# Tuning a nanobody against a C40 family peptidase

The starting design is a 117-residue nanobody that meets a C40 family peptidase from Pseudomonadota with both its CDR loops and the side of its framework.

Target sequence: MPQAIPDWAADFVGLPFRVGGRDRSGLDCWGLLVVVLQERFGLDVPVFDGIDFAGDRDRGSIAQFMAEHMDNWIEVPVGQEQPGDGILLRMMGHPVHVGVVVARGWMLHIEQGIDACLERYDGPQWRRRVIGFYRYYVG

Starting nanobody: EVQLVESGGGLVQTGGSLRLSCTASGSISRFLLMGWYRQVPGTQYELVAGILSSGKTFYEDSVKGRFTISRDNAKNTLYLQMNSLKPEDTGMYYCAGILLPTFAASWGQGTQVTVSS

Backbone model:
Amino acid sequence: MPQAIPDWAADFVGLPFRVGGRDRSGLDCWGLLVVVLQERFGLDVPVFDGIDFAGDRDRGSIAQFMAEHMDNWIEVPVGQEQPGDGILLRMMGHPVHVGVVVARGWMLHIEQGIDACLERYDGPQWRRRVIGFYRYYVG
Amino acid sequence: EVQLVESGGGLVQTGGSLRLSCTASGSISRFLLMGWYRQVPGTQYELVAGILSSGKTFYEDSVKGRFTISRDNAKNTLYLQMNSLKPEDTGMYYCAGILLPTFAASWGQGTQVTVSS
Repeated sequence: MPQAIPDWAADFVGLPFRVGGRDRSGLDCWGLLVVVLQERFGLDVPVFDGIDFAGDRDRGSIAQFMAEHMDNWIEVPVGQEQPGDGILLRMMGHPVHVGVVVARGWMLHIEQGIDACLERYDGPQWRRRVIGFYRYYVG
Repeated sequence: EVQLVESGGGLVQTGGSLRLSCTASGSISRFLLMGWYRQVPGTQYELVAGILSSGKTFYEDSVKGRFTISRDNAKNTLYLQMNSLKPEDTGMYYCAGILLPTFAASWGQGTQVTVSS
């Protein structure tokens, strides 16, 4: 049996997409990960408010800010992922896509044109697109 | 900011080989992921080969066994060895590096690969 989806995951389903969004009124893929980790896991993940992941060409300021806040993510081996881990995926038209693991085989994610939703990352649509898993630790 | 410049594209016959290079203006060791993205005219680009900061690689199924990604951190250079090329591999190839946690990308301007029958 696949691991059951926790009840709390449903609280995020249907949240709307907004480029650069960082709260429940609108989220991008990073925003959804941050909000889930803050609300359900008590983790103060850097929000990077005002940074546009989808098309921002001002890489210098982004790179510097991230260098100051990057130390808290570690790679998790496939099969050892847990609820709250970030999942990194290939997606057409994007350099990379992000979701959050909510149960073994299940992620929450959001993309332009689609409200936040639950999908299988080990199913036919996503299985071959998974790049890896990452866990946030408070340092 | 890191600038990326691709080279090594060109015209080659089916079954041939090319080696793409992507030279960075600064250290590539900061990128979570560096990769080669392919865009066929009229489509969106997609990552076809990637290498993570850990050294782990991944490939789109259609290129597995034929393409090999590698990097040389001392030279700030990413490579894509493309063997057994097929007409389906024709497209613009872009190099990009991805930074955590925002997943912001630095992109090159692309190099054309054309595989003739």

Numbering runs sequentially along each chain, without an antibody scheme. All structures and effects here are computed, with designs judged at the predicted interface, and nothing is measured.

The nanobody's framework residues Y37, Q44, Y45 and W107 gather around the target loop from M92 to P95. CDR2 lies by the target's E75 and I131, while CDR3 reaches a largely hydrophobic surface that includes the target's W30, F48, M66 and M70. Each variant is made from, and compared with, the best design so far, called the reference.

## 1. What does P101L/S106K do to CDR3?

The binder's P101 rests against the target's W30 and F48, while S106 has no lasting contact. The pair is predicted to diminish binding and is dropped. The variant cannot be placed reliably on the target, and neither mutation can be singled out as the cause.

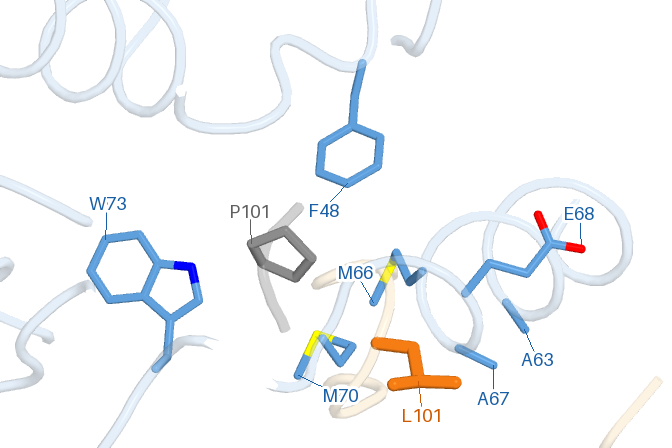
P101L, with the variant overlaid on the earlier pose, shows the old side chain in gray, the new in orange and target residues, including F48, M66 and M70, in blue. These views use one predicted model apiece and draw its polar contacts as dashes; the discussion ignores those that don't recur across predictions.

## 2. How does R30W fare in CDR1?

The binder's R30 only grazes the target's A63. R30W is predicted to bind more tightly and becomes the reference. The tryptophan settles against the target's F53, I62 and M66, a greasy patch that probably suits an aromatic ring better than a charge. The nanobody shifts, bringing its L33 onto the target's V96 and giving up a salt bridge and a hydrogen bond to the target's R90.

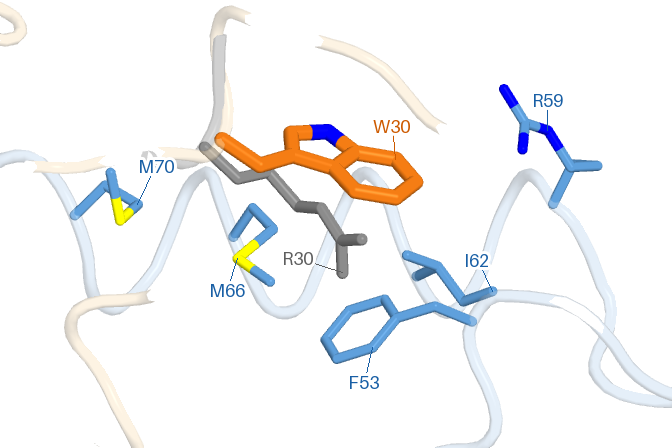
R30W near the target's F53, I62 and M66, with the old binder overlaid on the new pose.

## 3. What happens with I98S?

I98, in the binder's CDR3, sits against the target's P95 and V96. Serine is predicted to be strongly deleterious, and no dependable pose emerges. A small polar side chain likely leaves these nonpolar residues poorly covered.

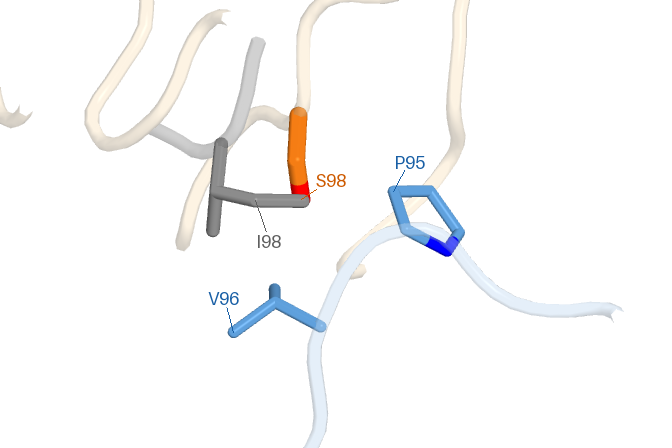
I98S beside the target's P95 and V96.

## 4. Does L52Q suit CDR2?

The binder's L52 lies against the target's I131 and Y134. This variant is predicted to bind much more weakly, with no clear placement on the target. A polar amide is probably a poor partner for that hydrophobic stretch of strand.

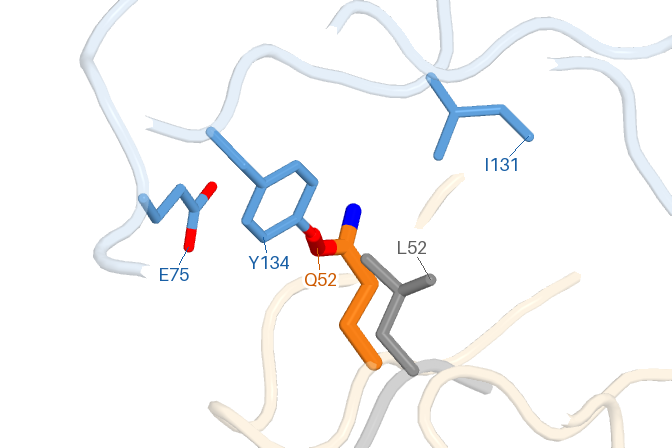
L52Q near the target's E75, I131 and Y134.

## 5. What does L99M change?

In the reference, CDR3's L99 contacts the target's F53. Methionine is predicted to diminish binding. It only brushes the target's M66, and as the pose moves, the binder's L100 leaves the target's M70. Both side chains are hydrophobic, so leucine's branched shape may be what matters.

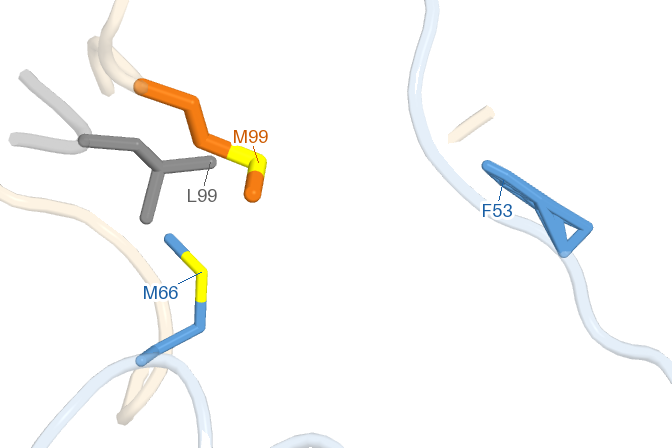
L99M with the target's F53 and M66.

## 6. How does the interface respond to P101R?

The binder's P101 now nestles among the target's F48, F65 and M66. Arginine is predicted to weaken binding sharply, and the complex has no trustworthy pose. A long, charged side chain would plausibly be costly to bury in this oily cluster.

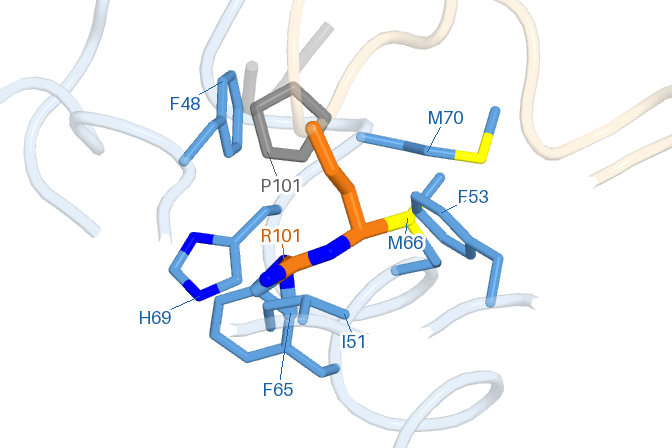
P101R among target residues including F48, F65 and M66.

## 7. Does F31V make a difference?

F31, in the binder's CDR1, makes no consistent contact with the target. F31V is predicted to be deleterious. Valine makes none either, but the pose changes, and the binder's D61 loses its salt bridge to the target's R128. The effect is presumably indirect, perhaps through the shape of CDR1.

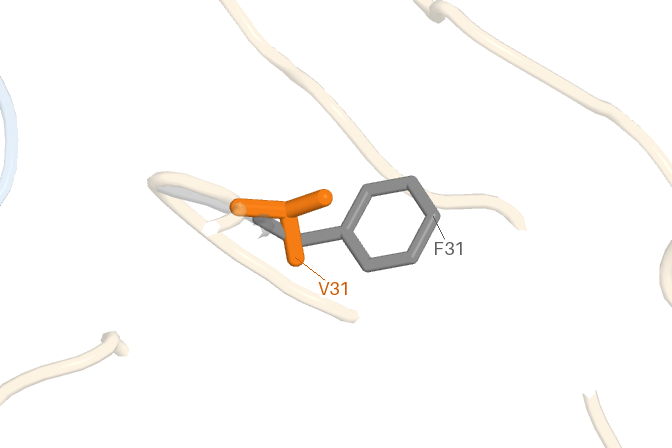
F31V, with the old binder overlaid on the new pose and no target residue close enough to draw.

## 8. What about F103I?

CDR3's F103 touches the target's W30, V96 and V98. The mutation is predicted to be neutral, so the reference stays. Isoleucine finds no regular partner, but in the shifted pose the binder's L100 reaches the target's F48 and its P101 reaches V96. These gains may offset the lost ring contacts.

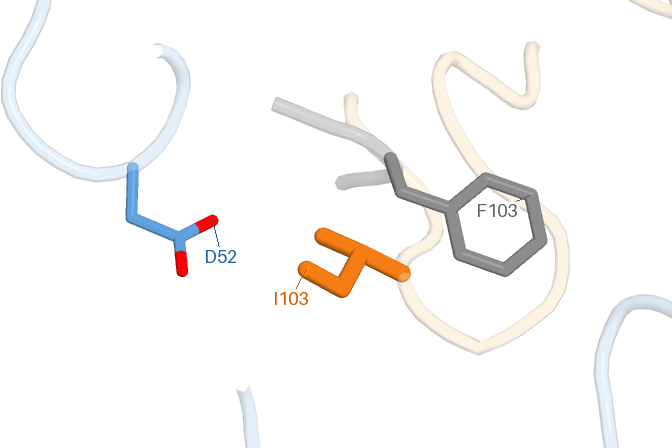
F103I near the target's D52, with the old binder overlaid on the new pose.

## 9. What is the effect of L99E?

Here the binder's L99, which contacts the target's F53, takes on a negative charge. The variant is predicted to bind more weakly. The pose moves, and glutamate skims the target's R59 without forming a salt bridge. As with methionine, losing leucine's hydrophobic fit is the likely cost.

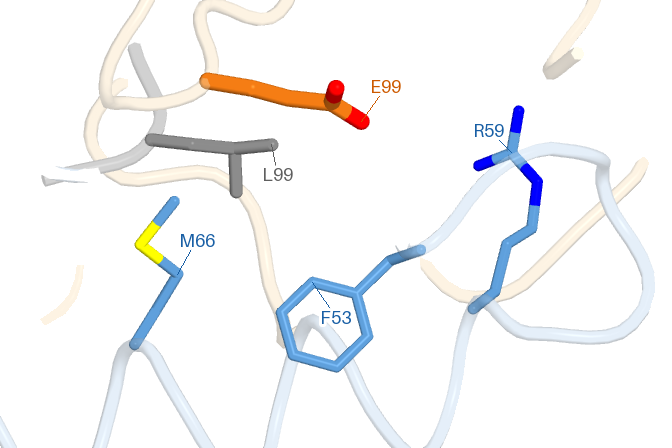
L99E with the target's F53, R59 and M66.

## 10. How does F31L compare?

This mutation gives the binder's F31, which has no steady partner, a larger replacement than valine. It is predicted to diminish binding. Leucine also stays clear of the target, and the neighboring W30 of the binder slips off the target's I62 and M66. Both results suggest that phenylalanine helps hold the loop in position.

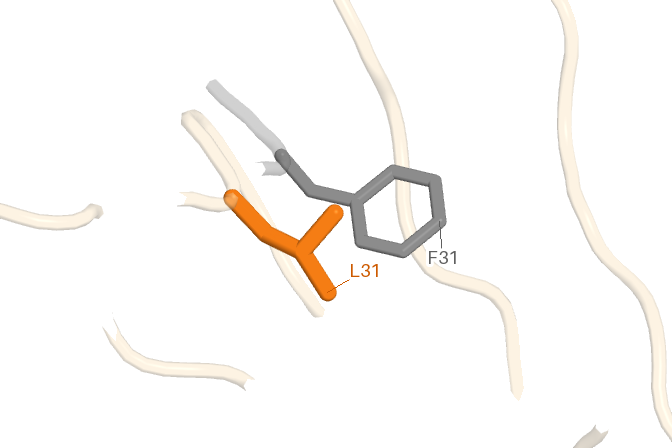
F31L, with no target residue close enough to draw.

## 11. What follows from L52N?

Asparagine is close in size to the binder's L52, which leans on the target's I131 and Y134. L52N is predicted to be highly deleterious and leaves the pose uncertain. With amides of both lengths faring badly, polarity looks like the problem.

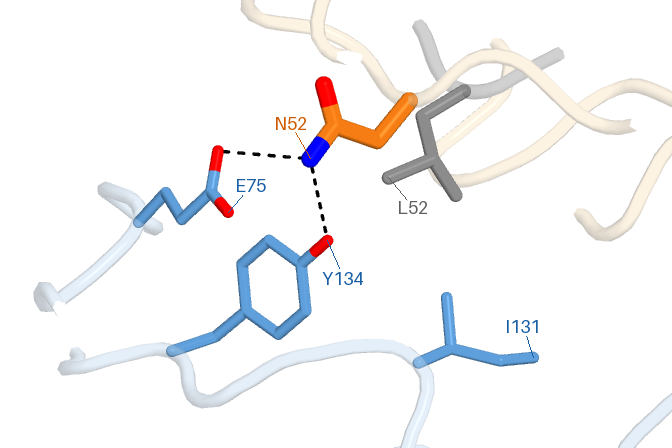
L52N near the target's E75, I131 and Y134.

## 12. What does W30S do?

The binder's W30 covers the target's F53, I62 and M66. With serine, the nanobody is predicted to bind more weakly. Serine touches just the target's A63, and the pose shifts. The binder's E46 regains salt bridges to the target's R90 and R129, but these apparently do not make up for the lost hydrophobic surface.

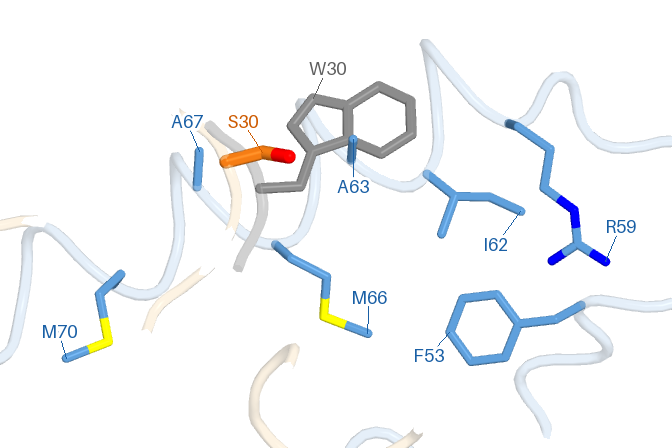
W30S with target residues including F53, I62, A63 and M66.

## 13. How do L33T and I98Y work together?

The binder's L33 touches the target's V96, and its I98 touches both P95 and V96. L33T/I98Y is predicted to diminish binding greatly, with no convincing pose. Threonine may cover too little or tyrosine may crowd the target loop, but their effects cannot be separated.

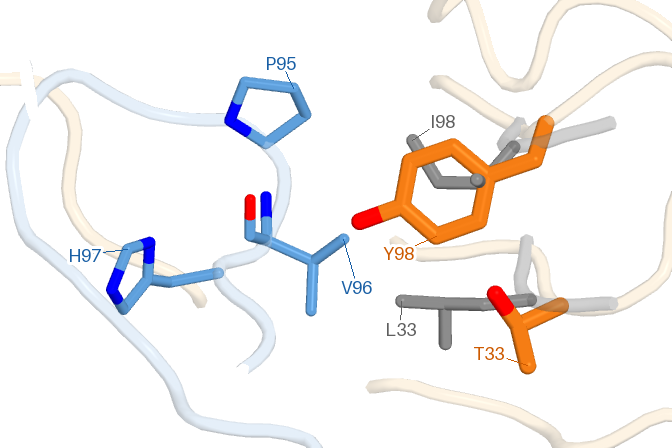
L33T/I98Y near the target's P95, V96 and H97, with the variant overlaid on the earlier pose.

## 14. How does P101F sit?

This variant offers an aromatic ring to the target's F48, F65 and M66, the partners of the binder's P101. It is predicted to be deleterious. Phenylalanine touches the same residues, so the contacts do not explain the result, though its bulk may be awkward.

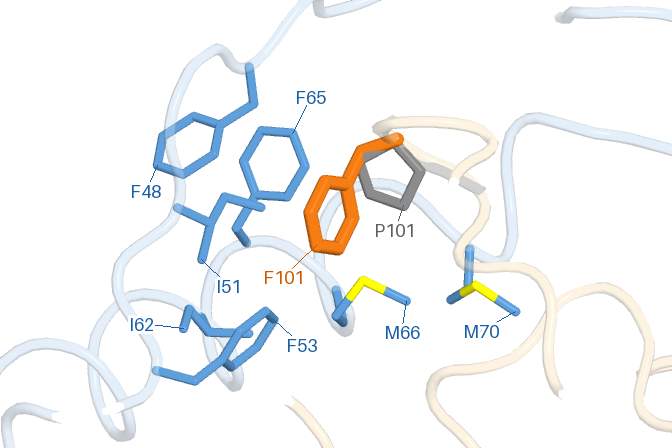
P101F among target residues including F48, F65 and M66.

## 15. Does K56R matter?

K56, in the binder's CDR2, forms a salt bridge with the target's E75. K56R is predicted to boost binding and is carried forward. Arginine keeps the bridge and adds a hydrogen bond to the backbone of the target's I131, probably because its broad guanidinium group can serve both partners. The binder's F58 also gains contact with the target's R90.

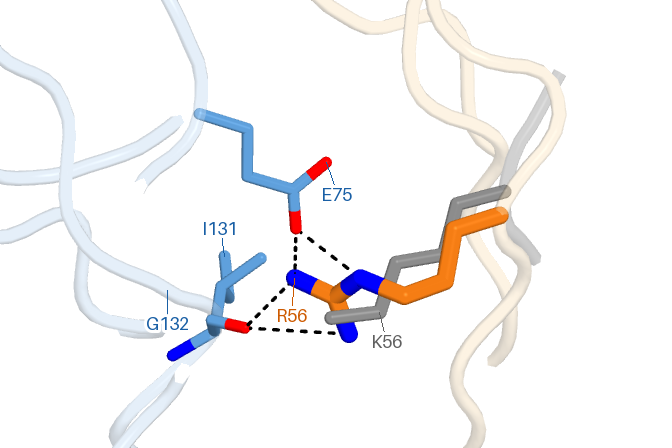
R56 of the K56R variant with the target's E75, I131 and G132.

## 16. What does P101L do alone?

In this reference, the binder's P101 touches the target's F48, F65 and H69, and its backbone hydrogen-bonds to the target's W30. Predicted binding is essentially unchanged, so proline stays. Leucine keeps the nonpolar contacts, adds the target's M66 and makes a backbone hydrogen bond with F48 instead. The site seems to tolerate a medium aliphatic side chain. Because the background has changed, this does not pin the first variant's result on S106K.

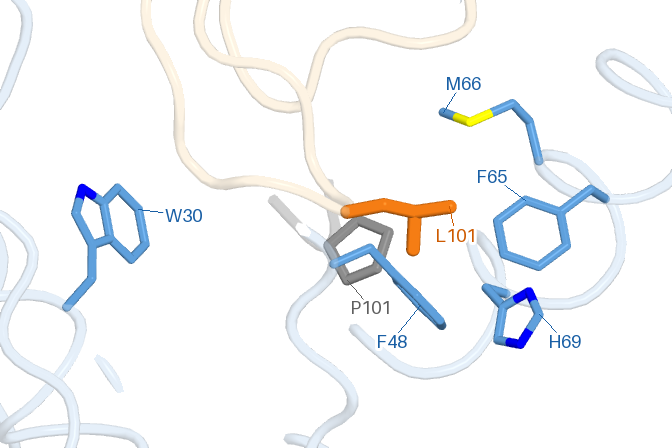
P101L with the target's W30, F48, F65, M66 and H69.

## 17. What comes of L32F/T102P?

CDR1's L32 contacts the target's L88 and Y134. CDR3's T102 touches the target's F48 and makes a backbone hydrogen bond to its R22. The pair is predicted to be beneficial and becomes the reference.

The binder's F32 keeps leucine's partners and adds the target's M70, while P102 lies against the target's C29 and V96. The pose shifts, taking the binder's W30 off the target's I62 and M66, and its L52 off I131. The larger ring may fill space better and proline may stiffen CDR3, but neither is tested alone.

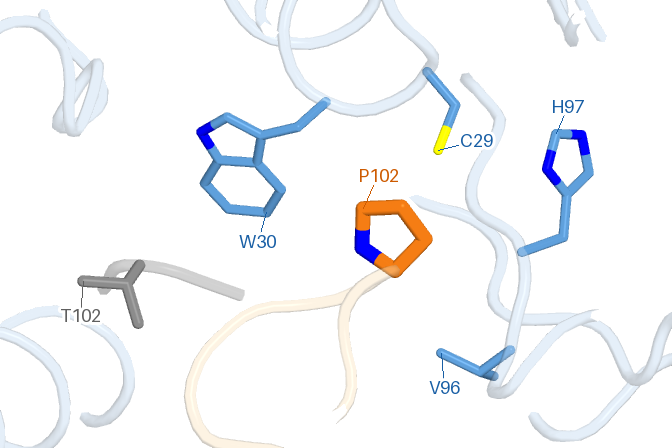
T102P near the target's C29, W30, V96 and H97, with the old binder overlaid on the new pose.

## 18. How does W30L fare?

The binder's W30 now lies along a target helix, at Q64 and A67. W30L is predicted to bind more tightly and is kept. Leucine touches just A67, and the binder's P101 gains contact with the target's M70. In this pose, a smaller hydrophobic side chain may let the nanobody sit more snugly.

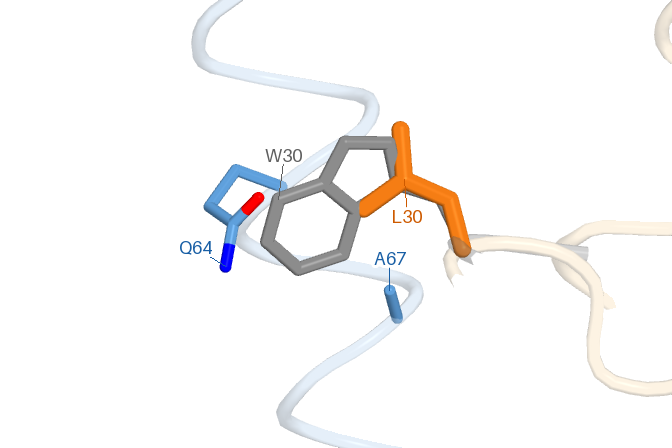
W30L beside the target's Q64 and A67.

## What this target wants

The best design carries R30L/L32F/K56R/T102P relative to the start. It has a confidently modelled interface and is predicted to bind much more tightly.

Final nanobody: EVQLVESGGGLVQTGGSLRLSCTASGSISLFFLMGWYRQVPGTQYELVAGILSSGRTFYEDSVKGRFTISRDNAKNTLYLQMNSLKPEDTGMYYCAGILLPPFAASWGQGTQVTVSS

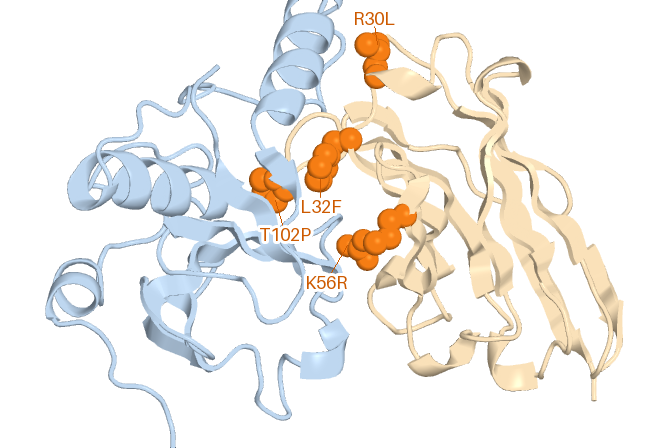
The final complex, with the target in pale blue, the binder in pale orange and side chains that differ from the start as orange spheres.

The predictions favor hydrophobic coverage of the target's helical face from A63 to M70 and of the nearby L88, V96 and Y134. On the binder, that means leucine at 30 in the final pose, isoleucine at 98, leucine at 99 and proline or leucine at 101, with F32 and P102 favored as a pair.

For polar contacts, they favor arginine at binder position 56, linking the target's E75 and I131 backbone. The framework's Y37 and Y45 hold the target's G93 to P95 loop in both the starting and final models, and its D61 pairs with the target's R128, though these positions are never varied.

The predictions disfavor serine at binder positions 30 and 98, amides at 52, methionine or glutamate at 99, and arginine or phenylalanine at 101. They also argue against shrinking the binder's F31, even though it has no steady contact with the target.